Mutations in a minibinder for an FHA domain-containing protein

The target is an FHA domain-containing protein from the Terrabacteria group.

Target sequence: MAVRHGAPTGEEVPLLGQRLVVGRFDPETGPVDVDLSASADAAHISRQHGELSREADGRWVVRDLGSTNGVFVKAGADPAFGPRITAPRPLSNGDEVAFGNARFIFKTE

Starting binder sequence: SPAERRALLYRLLARYGMSARQIAKMVPLMPPDEARRARRVYRRLERAVERMMRGGGEEEAERLLRELRSIYLAAARRLGVPPLEQRPGSQ

Structure prediction before any mutation:
Amino acid sequence: MAVRHGAPTGEEVPLLGQRLVVGRFDPETGPVDVDLSASADAAHISRQHGELSREADGRWVVRDLGSTNGVFVKAGADPAFGPRITAPRPLSNGDEVAFGNARFIFKTE
Amino acid sequence: SPAERRALLYRLLARYGMSARQIAKMVPLMPPDEARRARRVYRRLERAVERMMRGGGEEEAERLLRELRSIYLAAARRLGVPPLEQRPGSQ
């Protein structure tokens, strides 16, 4: 069976484009590329929380856009998340990224 | 109100791992037949959400969201875009 039964919020989020804003929709700031408005902790996610961008060499980088609750990365080999990032952080296949408490696994094909 | 309808629509899209911005970027990259289907499904979803504001339309909206997500993921796979996978415990 190719399709697993599960909650919609457990689904993949495709990353189309070169620069994607991660956050939650607000009428004043408009839509974002990765919208976390359906997250249980949406109130703790900034409207423009982070950014995922693809560099010219194809590598992905995550940035904190001045969020209240931070952006965090756990390298795939590490047992735990590192501290709140303060500079752009390259991402590798299998790394985990958290926007506040919303956690994701970054995967390449 | 139109603002409330838009917020509800975008929240529903977010539940399915989509956003209006990403859909707008993805649809032009689809084959013409698929793009027409995606646009038709999106317009029907907008109307279903309008009915939800008046106490109906939830089942239709869910069907349309699943259909739109199917089209969206097929396009993403064809284009080779990487996914983020939401952890099950991220509620």
């Amino acid at each position: 069976m190719a399709v697993r039964h599960g909650a919609p919020t457990g689904e993949e989020v495709p990353l189309l484009g070169q620069r994607l804003v991660v956050g939650r929709f607000d009428p004043e700031t408009g839509p974002v590329d990765v919208d976390l408005s359906a997250s249980a902790d949406a109130a703790h996610i900034s409207r423009q929380h982070g950014e995922l961008s693809r560099e010219a060499d194809g590598r992905w980088v995550v940035r904190d856009l001045g969020s209240t609750n931070g952006v965090f990365v756990k390298a795939g080999a590490d047992p735990a998340f590192g501290p709140r990032i303060t500079a752009p952080r390259p991402l590798s296949n299998g790394d985990e990224v958290a926007f506040g408490n919303a956690r994701f696994i970054f995967k390449t094909e | 109100s139109p603002a409330e309808r838009r917020a509800l629509l975008y929240r529903l899209l977010a539940r399915y791992g989509m956003s209006a911005r990403q859909i707008a970027k993805m649809v032009p990259l689809m084959p013409p037949d698929e793009a027409r289907r995606a646009r038709r499904v999106y317009r029907r979803l907008e109307r279903a959400v309008e009915r939800m504001m008046r106490g109906g339309g939830e089942e239709e909206a869910e069907r349309l969201l699943r259909e739109l997500r199917s089209i969206y993921l097929a396009a993403a796979r064809r284009l080779g875009v990487p996914p983020l996978e939401q952890r099950p415990g991220s509620q």

Every structure and outcome here is a computed prediction of how the two chains meet, and none is a laboratory measurement.

1. The binder's Arg15, in its first helix, rests against the target's Pro8. What follows from mutating Arg15 to Tyr? The predicted effect is strongly negative, and the starting sequence remains the working design. The variant has no reliable placement on the target, so its contacts cannot be read. A rigid aromatic ring may fit poorly where a flexible, charged chain lay.

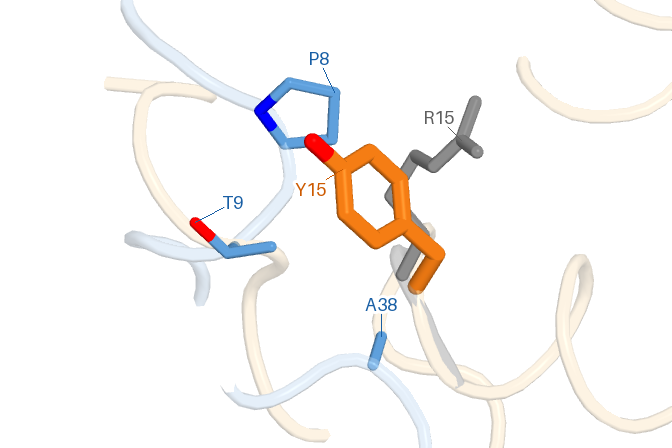
Arg15 to Tyr, overlaid on the earlier pose near the target's Pro8, Thr9 and Ala38, with the old side chain gray, the new one orange and target residues blue. Throughout, dashed lines are the polar contacts of just the one model drawn; the discussion ignores those that don't recur across predictions.

2. Val81 lies in the loop before the binder's strand and touches the target's Pro14, Leu15 and Leu16. How does Val81 to Leu fare? This step has a large negative predicted effect and is dropped. The binding mode becomes uncertain. Both side chains are hydrophobic, so shape is the likelier cause: leucine reaches farther and branches differently, which a snug site may not accept.

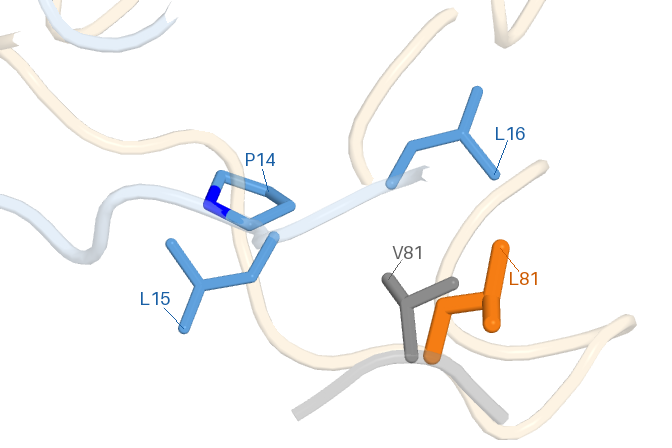
Val81 to Leu, overlaid on the earlier pose beside the target's Pro14, Leu15 and Leu16.

3. In the binder's second helix, Arg21 lies against the target's Pro31, Val32 and Asp33 and forms a salt bridge with that aspartate. What does Arg21 to Met do? Its predicted effect is sharply negative, so arginine stays. No dependable arrangement of the complex emerges. Methionine offers a long chain for packing but no charge, which suggests that the pairing with Asp33 matters.

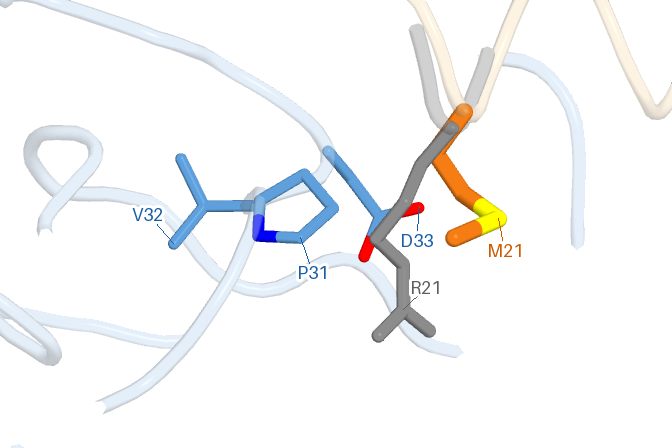
Arg21 to Met, overlaid on the earlier pose beside the target's Pro31, Val32 and Asp33.

4. Near the binder's C-terminus, Ser90 touches the target's Ala102 and hydrogen-bonds to the backbone of its Arg103. What comes of Ser90 to Asp? The predicted effect is about neutral, and the mutation is not kept. Aspartate trades those contacts for packing and a salt bridge with Arg103. The binder's Ala7 also meets the target's Phe25, while the binder's Gln91 loses a backbone hydrogen bond to the target's Ala40. The gains and losses may simply cancel.

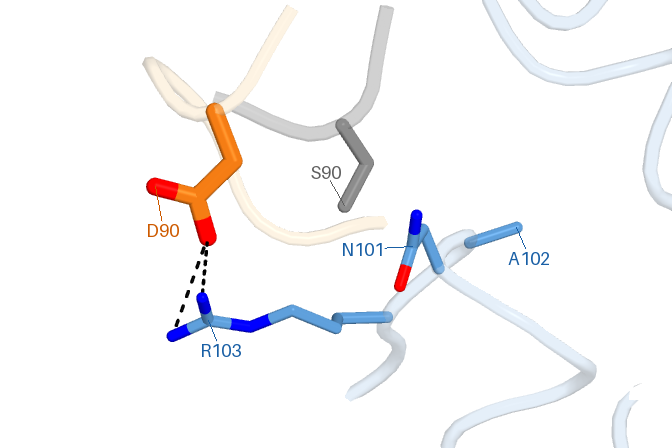
Ser90 to Asp, with the target's Asn101, Ala102 and Arg103.

5. The binder's Gly80, in the loop leading to the strand, has no lasting contact with the target. How does Gly80 to Glu turn out? The predicted effect is positive, and Glu80 enters the working design. Glutamate makes no lasting contact either, and the binder's tail loses both Ser90's packing on the target's Ala102 and Gln91's backbone bond to its Ala40. The contacts do not explain the gain, though replacing glycine may steady the loop.

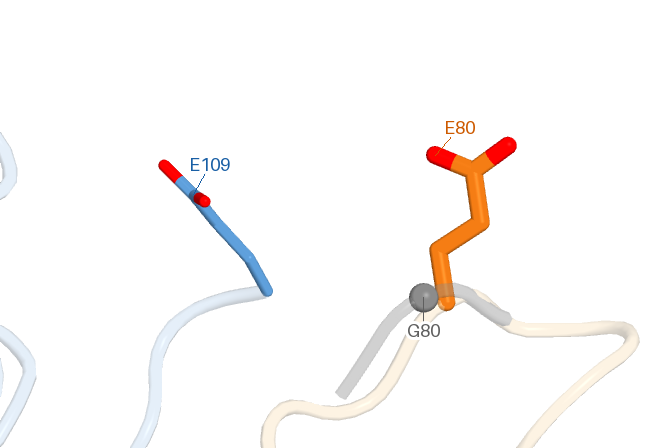
Gly80 to Glu, with the target's Glu109.

6. Leu8, in the binder's first helix, is not in regular contact with the target. What happens on mutating Leu8 to Arg? The predicted effect is essentially nil, and leucine is retained. Arginine also stays clear of the target, which probably explains the indifference. A salt bridge appears elsewhere, between the binder's Glu85 and the target's Arg4, without evident benefit.

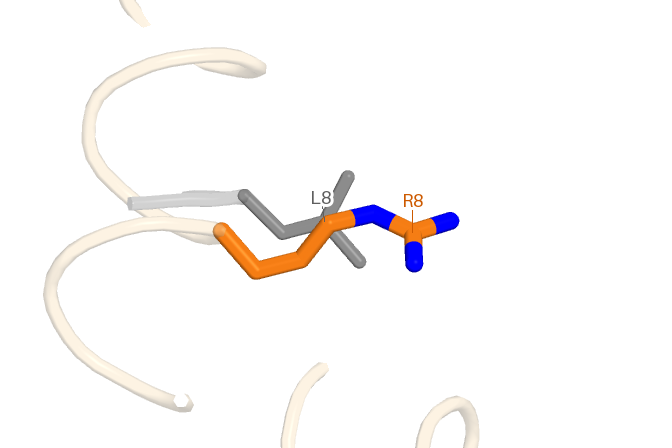
Leu8 to Arg, with no target residue near enough to be drawn.

7. In the working design, the binder's strand residue Gln86 shares a backbone hydrogen bond with the target's Glu11 and lies against Glu11 and Phe104. What is the result of Gln86 to Arg? This mutation is carried forward, as its predicted effect is positive. Arginine keeps the same contacts, while the binder's Tyr10 gains the target's Pro31 and the binder's Ser90 gains the target's Arg103. A positive charge may suit the acidic surroundings of Glu11, although no salt bridge to it is seen.

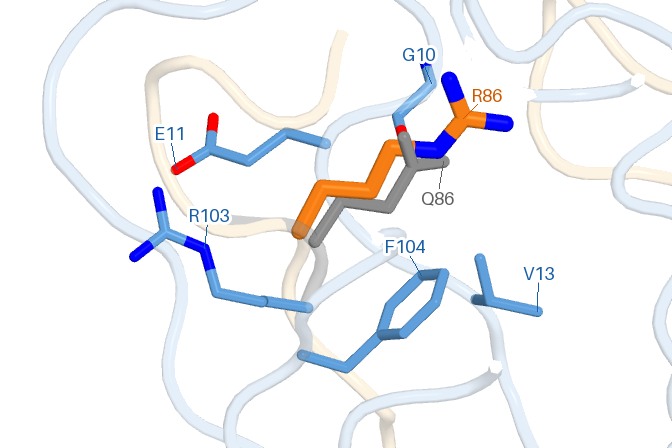
Gln86 to Arg, with the target's Gly10, Glu11, Val13, Arg103 and Phe104.

8. The binder's Arg21 still packs along the target's Pro31 to Asp33 and pairs with the aspartate. What about Arg21 to Glu? The predicted effect is heavily negative, and the mutation is discarded. Glutamate touches Val32 and Asp33 but sets one negative charge beside another. Both it and the binder's Tyr10 lose Pro31, though the binder's Arg6 reaches the target's Phe25. Together with step 3, this suggests that the position needs a positive charge.

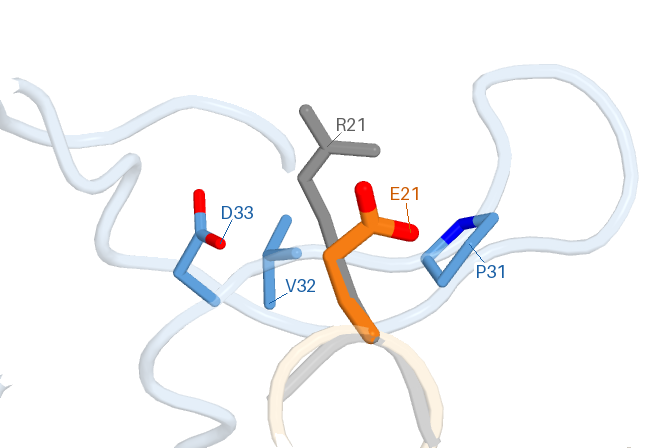
Arg21 to Glu, with the target's Pro31, Val32 and Asp33.

9. Ala7, in the binder's first helix, now touches the target's Phe25. How does the design respond to Ala7 to Met? The predicted effect is negative, so alanine remains. Methionine keeps Phe25 and reaches the target's Pro27, but the binder's Tyr10 comes away from the target's Pro31. The extra bulk may shift the helix against this target loop, costing more than the added contact returns.

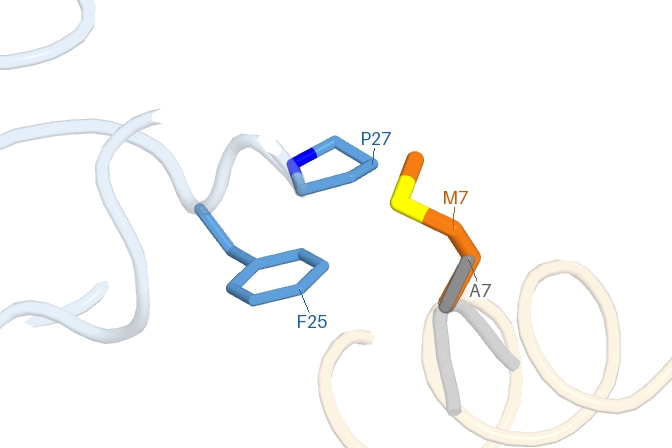
Ala7 to Met, with the target's Phe25 and Pro27.

10. Farther along the same helix, the binder's Ala14 sits against the target's Asp35. What does Ala14 to Lys bring? It brings a large negative predicted effect and is set aside. The complex no longer has a trustworthy pose. Lysine could in principle pair with an aspartate, but the helix may lie too close to the target here to make room for it.

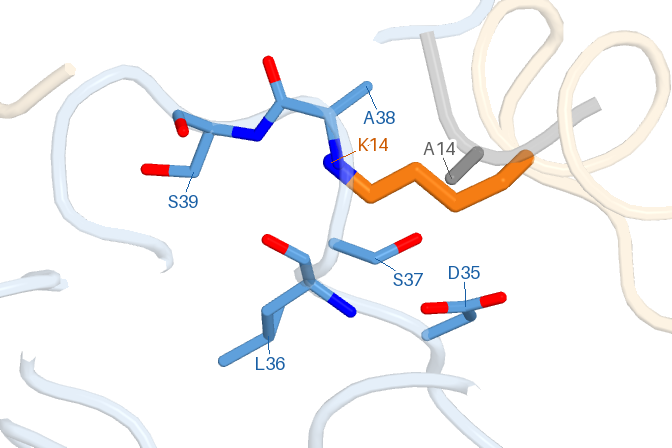
Ala14 to Lys, with the target's Asp35, Leu36, Ser37, Ala38 and Ser39.

11. Met26, in the binder's second helix, packs against the target's Leu16. What is the outcome of Met26 to Ile? The predicted effect is negative, and the working design is unchanged. Isoleucine still touches Leu16, but the binder's Leu29 no longer does, and the binder's Tyr10 loses the target's Pro31. A stiffer side chain, branched near the backbone, may disturb how the helix settles around Leu16.

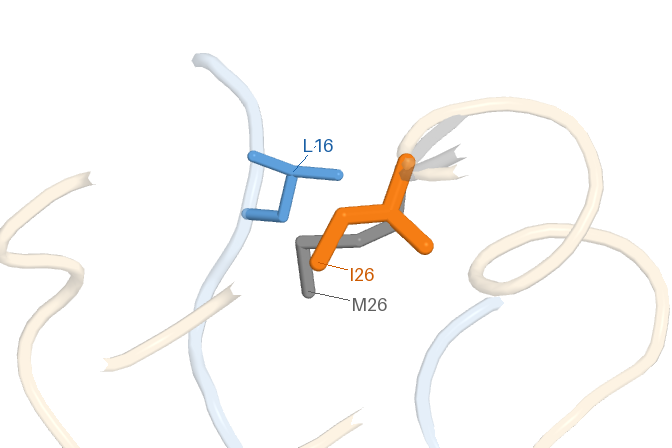
Met26 to Ile, with the target's Leu16.

12. With the binder's Met26 again resting on the target's Leu16, how does Met26 to Tyr compare? Here too the predicted effect is negative, and methionine stays. Tyrosine keeps the Leu16 contact, and the only loss is a distant one, between the binder's Ser90 and the target's Arg103. That explains little, but both replacements are less pliable than methionine, so its ability to mold to the site may be what counts.

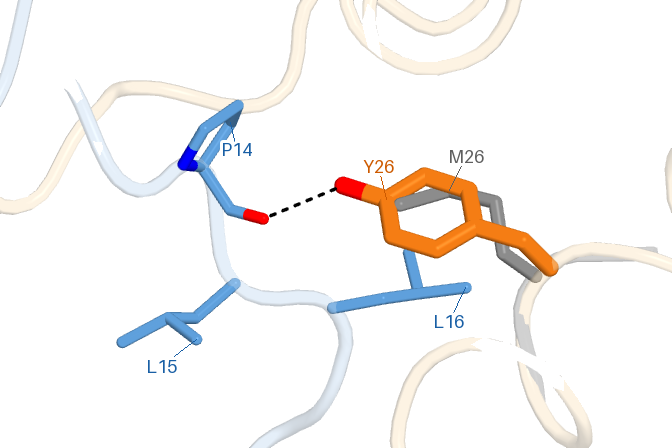
Met26 to Tyr, with the target's Pro14, Leu15 and Leu16.

13. The binder's Ala14 still faces the target's Asp35. What follows from Ala14 to Leu? The mutation is rejected, with a strongly negative predicted effect. As with lysine, the binder's placement becomes unreliable. Since a charged and a hydrophobic replacement fare alike, their shared bulk is the likely problem, and alanine probably serves by letting the helix approach closely.

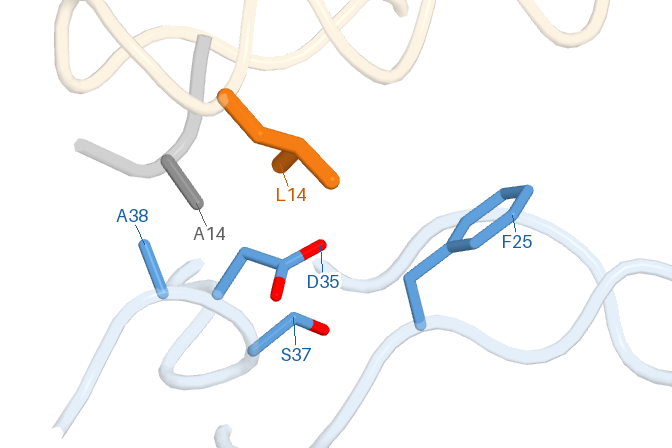
Ala14 to Leu, with the target's Phe25, Asp35, Ser37 and Ala38.

14. The binder's Ala7 lies against the ring of the target's Phe25. How does Ala7 to Trp perform? Its predicted effect is negative, and it is not adopted. Tryptophan covers the target's Phe25 and Pro27, and the binder's Arg15 gains the target's Ala38. These added contacts do not account for the decline. Methionine also reached Pro27 and did worse, so a small residue seems to suit this position.

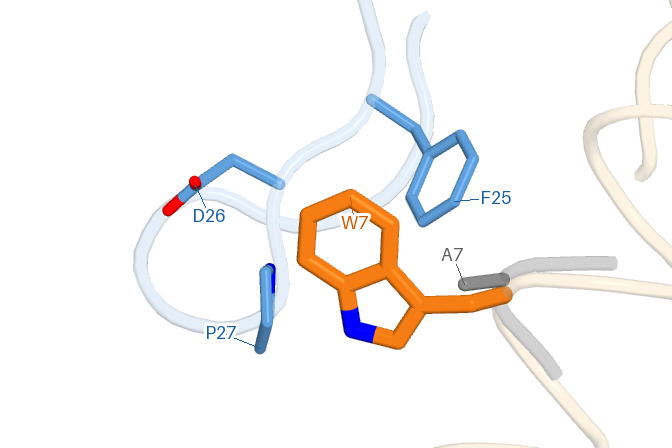
Ala7 to Trp, with the target's Phe25, Asp26 and Pro27.

15. Lys25, in the binder's second helix, forms a salt bridge with the target's Asp33. What happens with Lys25 to Phe? The predicted effect is severely negative, so lysine is kept. The variant cannot be placed on the target with any certainty. Phenylalanine removes a charged partner from Asp33 and adds a bulky ring, and either could be responsible. The results at the binder's Arg21 make the lost charge a plausible cause.

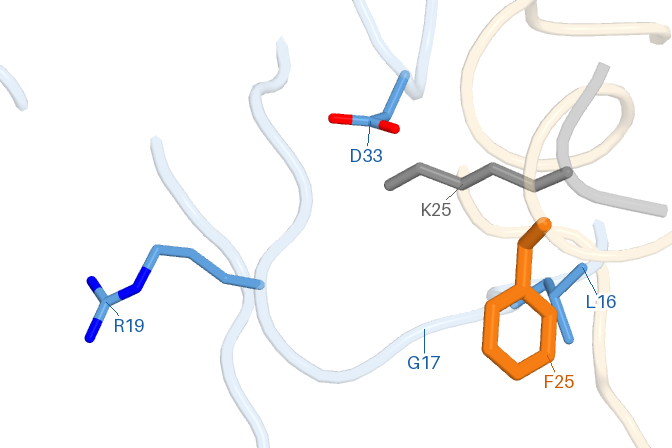
The binder's Lys25 to Phe, overlaid on the earlier pose near the target's Leu16, Gly17, Arg19 and Asp33.

16. In that same helix, the binder's Gln22 touches the target's Leu16 and Asp33, hydrogen-bonding to the backbone of the first and to the second as well. What does Gln22 to Met do? The predicted effect is negative, and glutamine holds its place. Methionine packs against both residues and the target's Leu15, but the hydrogen bonds are gone. Extra hydrophobic contact apparently cannot make up for leaving those polar groups without their partner.

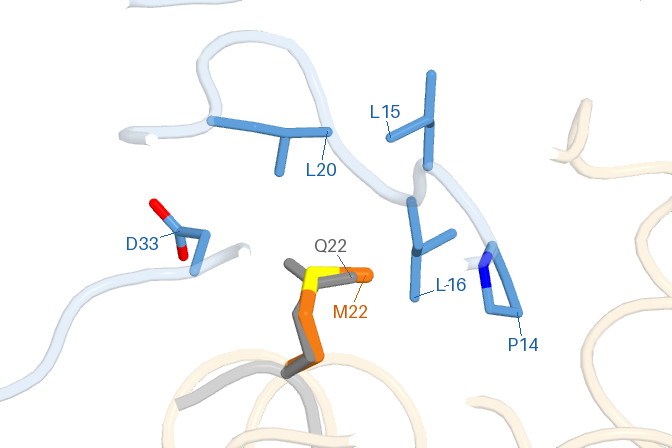
Gln22 to Met, with the target's Pro14, Leu15, Leu16, Leu20 and Asp33.

17. Leu73, in the binder's fourth helix, rests on the target's Pro14. How does Leu73 to Phe work out? This step is not kept, because its predicted effect is negative. Phenylalanine touches Pro14 and the target's Glu12, while the binder's Arg69 loses its hydrogen bond to the Glu12 backbone. The binder's Glu85 also ends up against Glu12, bringing like charges together. The larger ring may be unsettling the arrangement around this glutamate.

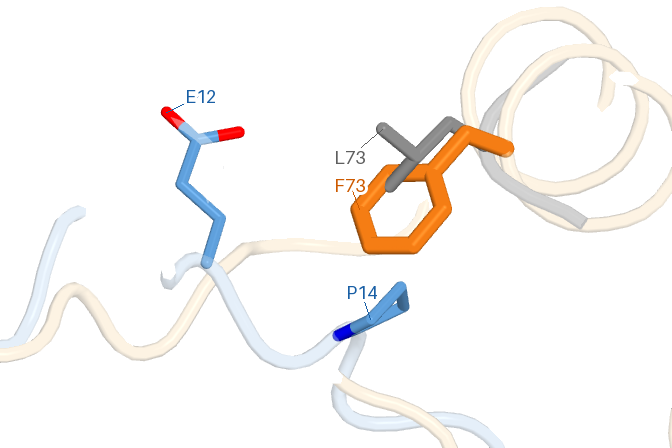
Leu73 to Phe, with the target's Glu12 and Pro14.

18. Pro83 begins the binder's strand, touching the target's Glu12 and Lys107 and sharing a backbone hydrogen bond with the lysine. What comes of Pro83 to Val? The predicted effect is positive, and Val83 joins the working design. Valine keeps both Lys107 interactions and packs on the target's Pro14 instead of Glu12, while the binder's Pro82 gains the target's Phe106 and Thr108. Valine favors strand geometry far more than proline does, which may seat this segment better. The gain comes even though the binder's Glu85 nears the like-charged Glu12 and the binder's Ser90 stops packing on the target's Arg103.

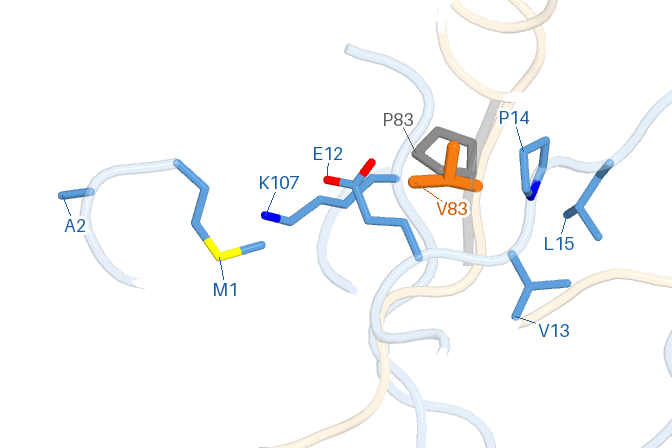
Pro83 to Val, with the target's Glu12, Val13, Pro14, Leu15 and Lys107.

19. The binder's Leu29, in the second helix, lies against the target's Leu16. What is the effect of Leu29 to Gln? The predicted effect is close to neutral, and leucine is left in place. Glutamine only grazes Leu16. That costs little, suggesting that this contact is peripheral and that the binder's Gln22, Met26 and Val81 cover Leu16 well enough.

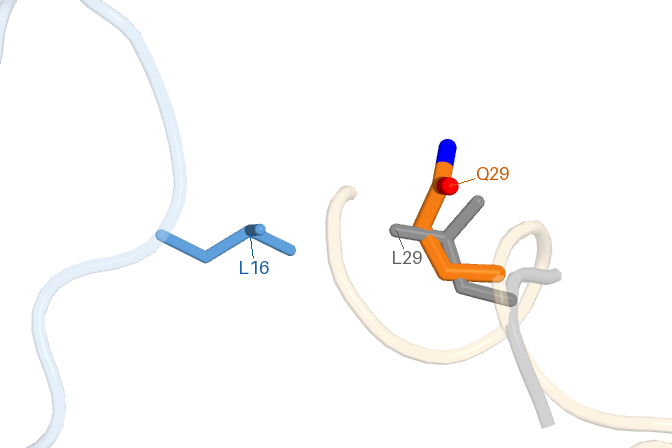
Leu29 to Gln, with the target's Leu16.

The best design overall carries Gly80 to Glu, Gln86 to Arg and Pro83 to Val. It is predicted to be far better than the starting binder, and its interface is modelled with confidence.

Final binder sequence: SPAERRALLYRLLARYGMSARQIAKMVPLMPPDEARRARRVYRRLERAVERMMRGGGEEEAERLLRELRSIYLAAARRLEVPVLERRPGSQ

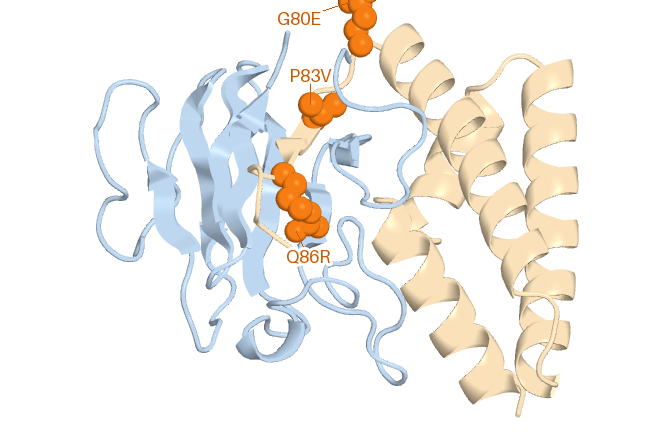
The whole final complex, with the target pale blue, the binder pale orange and the side chains that differ from the start as orange spheres.

The predictions favor a binder that lays a strand between two stretches of the target, Glu11 to Leu15 and Arg103 to Lys107, with backbone hydrogen bonds to both. All the retained mutations lie in or just before this strand: glutamate at 80, strand-forming valine at 83 and arginine at 86. The binder's Leu84 packs among the target's Leu15, Leu52, Phe104 and Phe106, and the binder's Glu85 and Arg87 pair with the target's Lys107 and Glu96, respectively. Those positions were not mutated, so their importance is inferred from contacts alone.

At the target's Asp33, the predictions favor positive charges at binder positions 21 and 25 and a hydrogen-bonding glutamine at 22. Around the target's Pro14 and Leu16, they favor closely fitted hydrophobic residues: valine at 81, leucine at 73 and flexible methionine at 26. On the binder's first helix, they favor small alanines at 7 and 14, facing the target's Phe25 and Asp35, and arginine over tyrosine at 15. Binder positions 8, 29 and 90 each tolerate the one substitution tried.

The changes to avoid, on these predictions, are added bulk where the chains already sit close, a negative charge beside the target's Asp33, and hydrophobic replacements for that aspartate's polar partners. Touching more of the target does not by itself make a better design.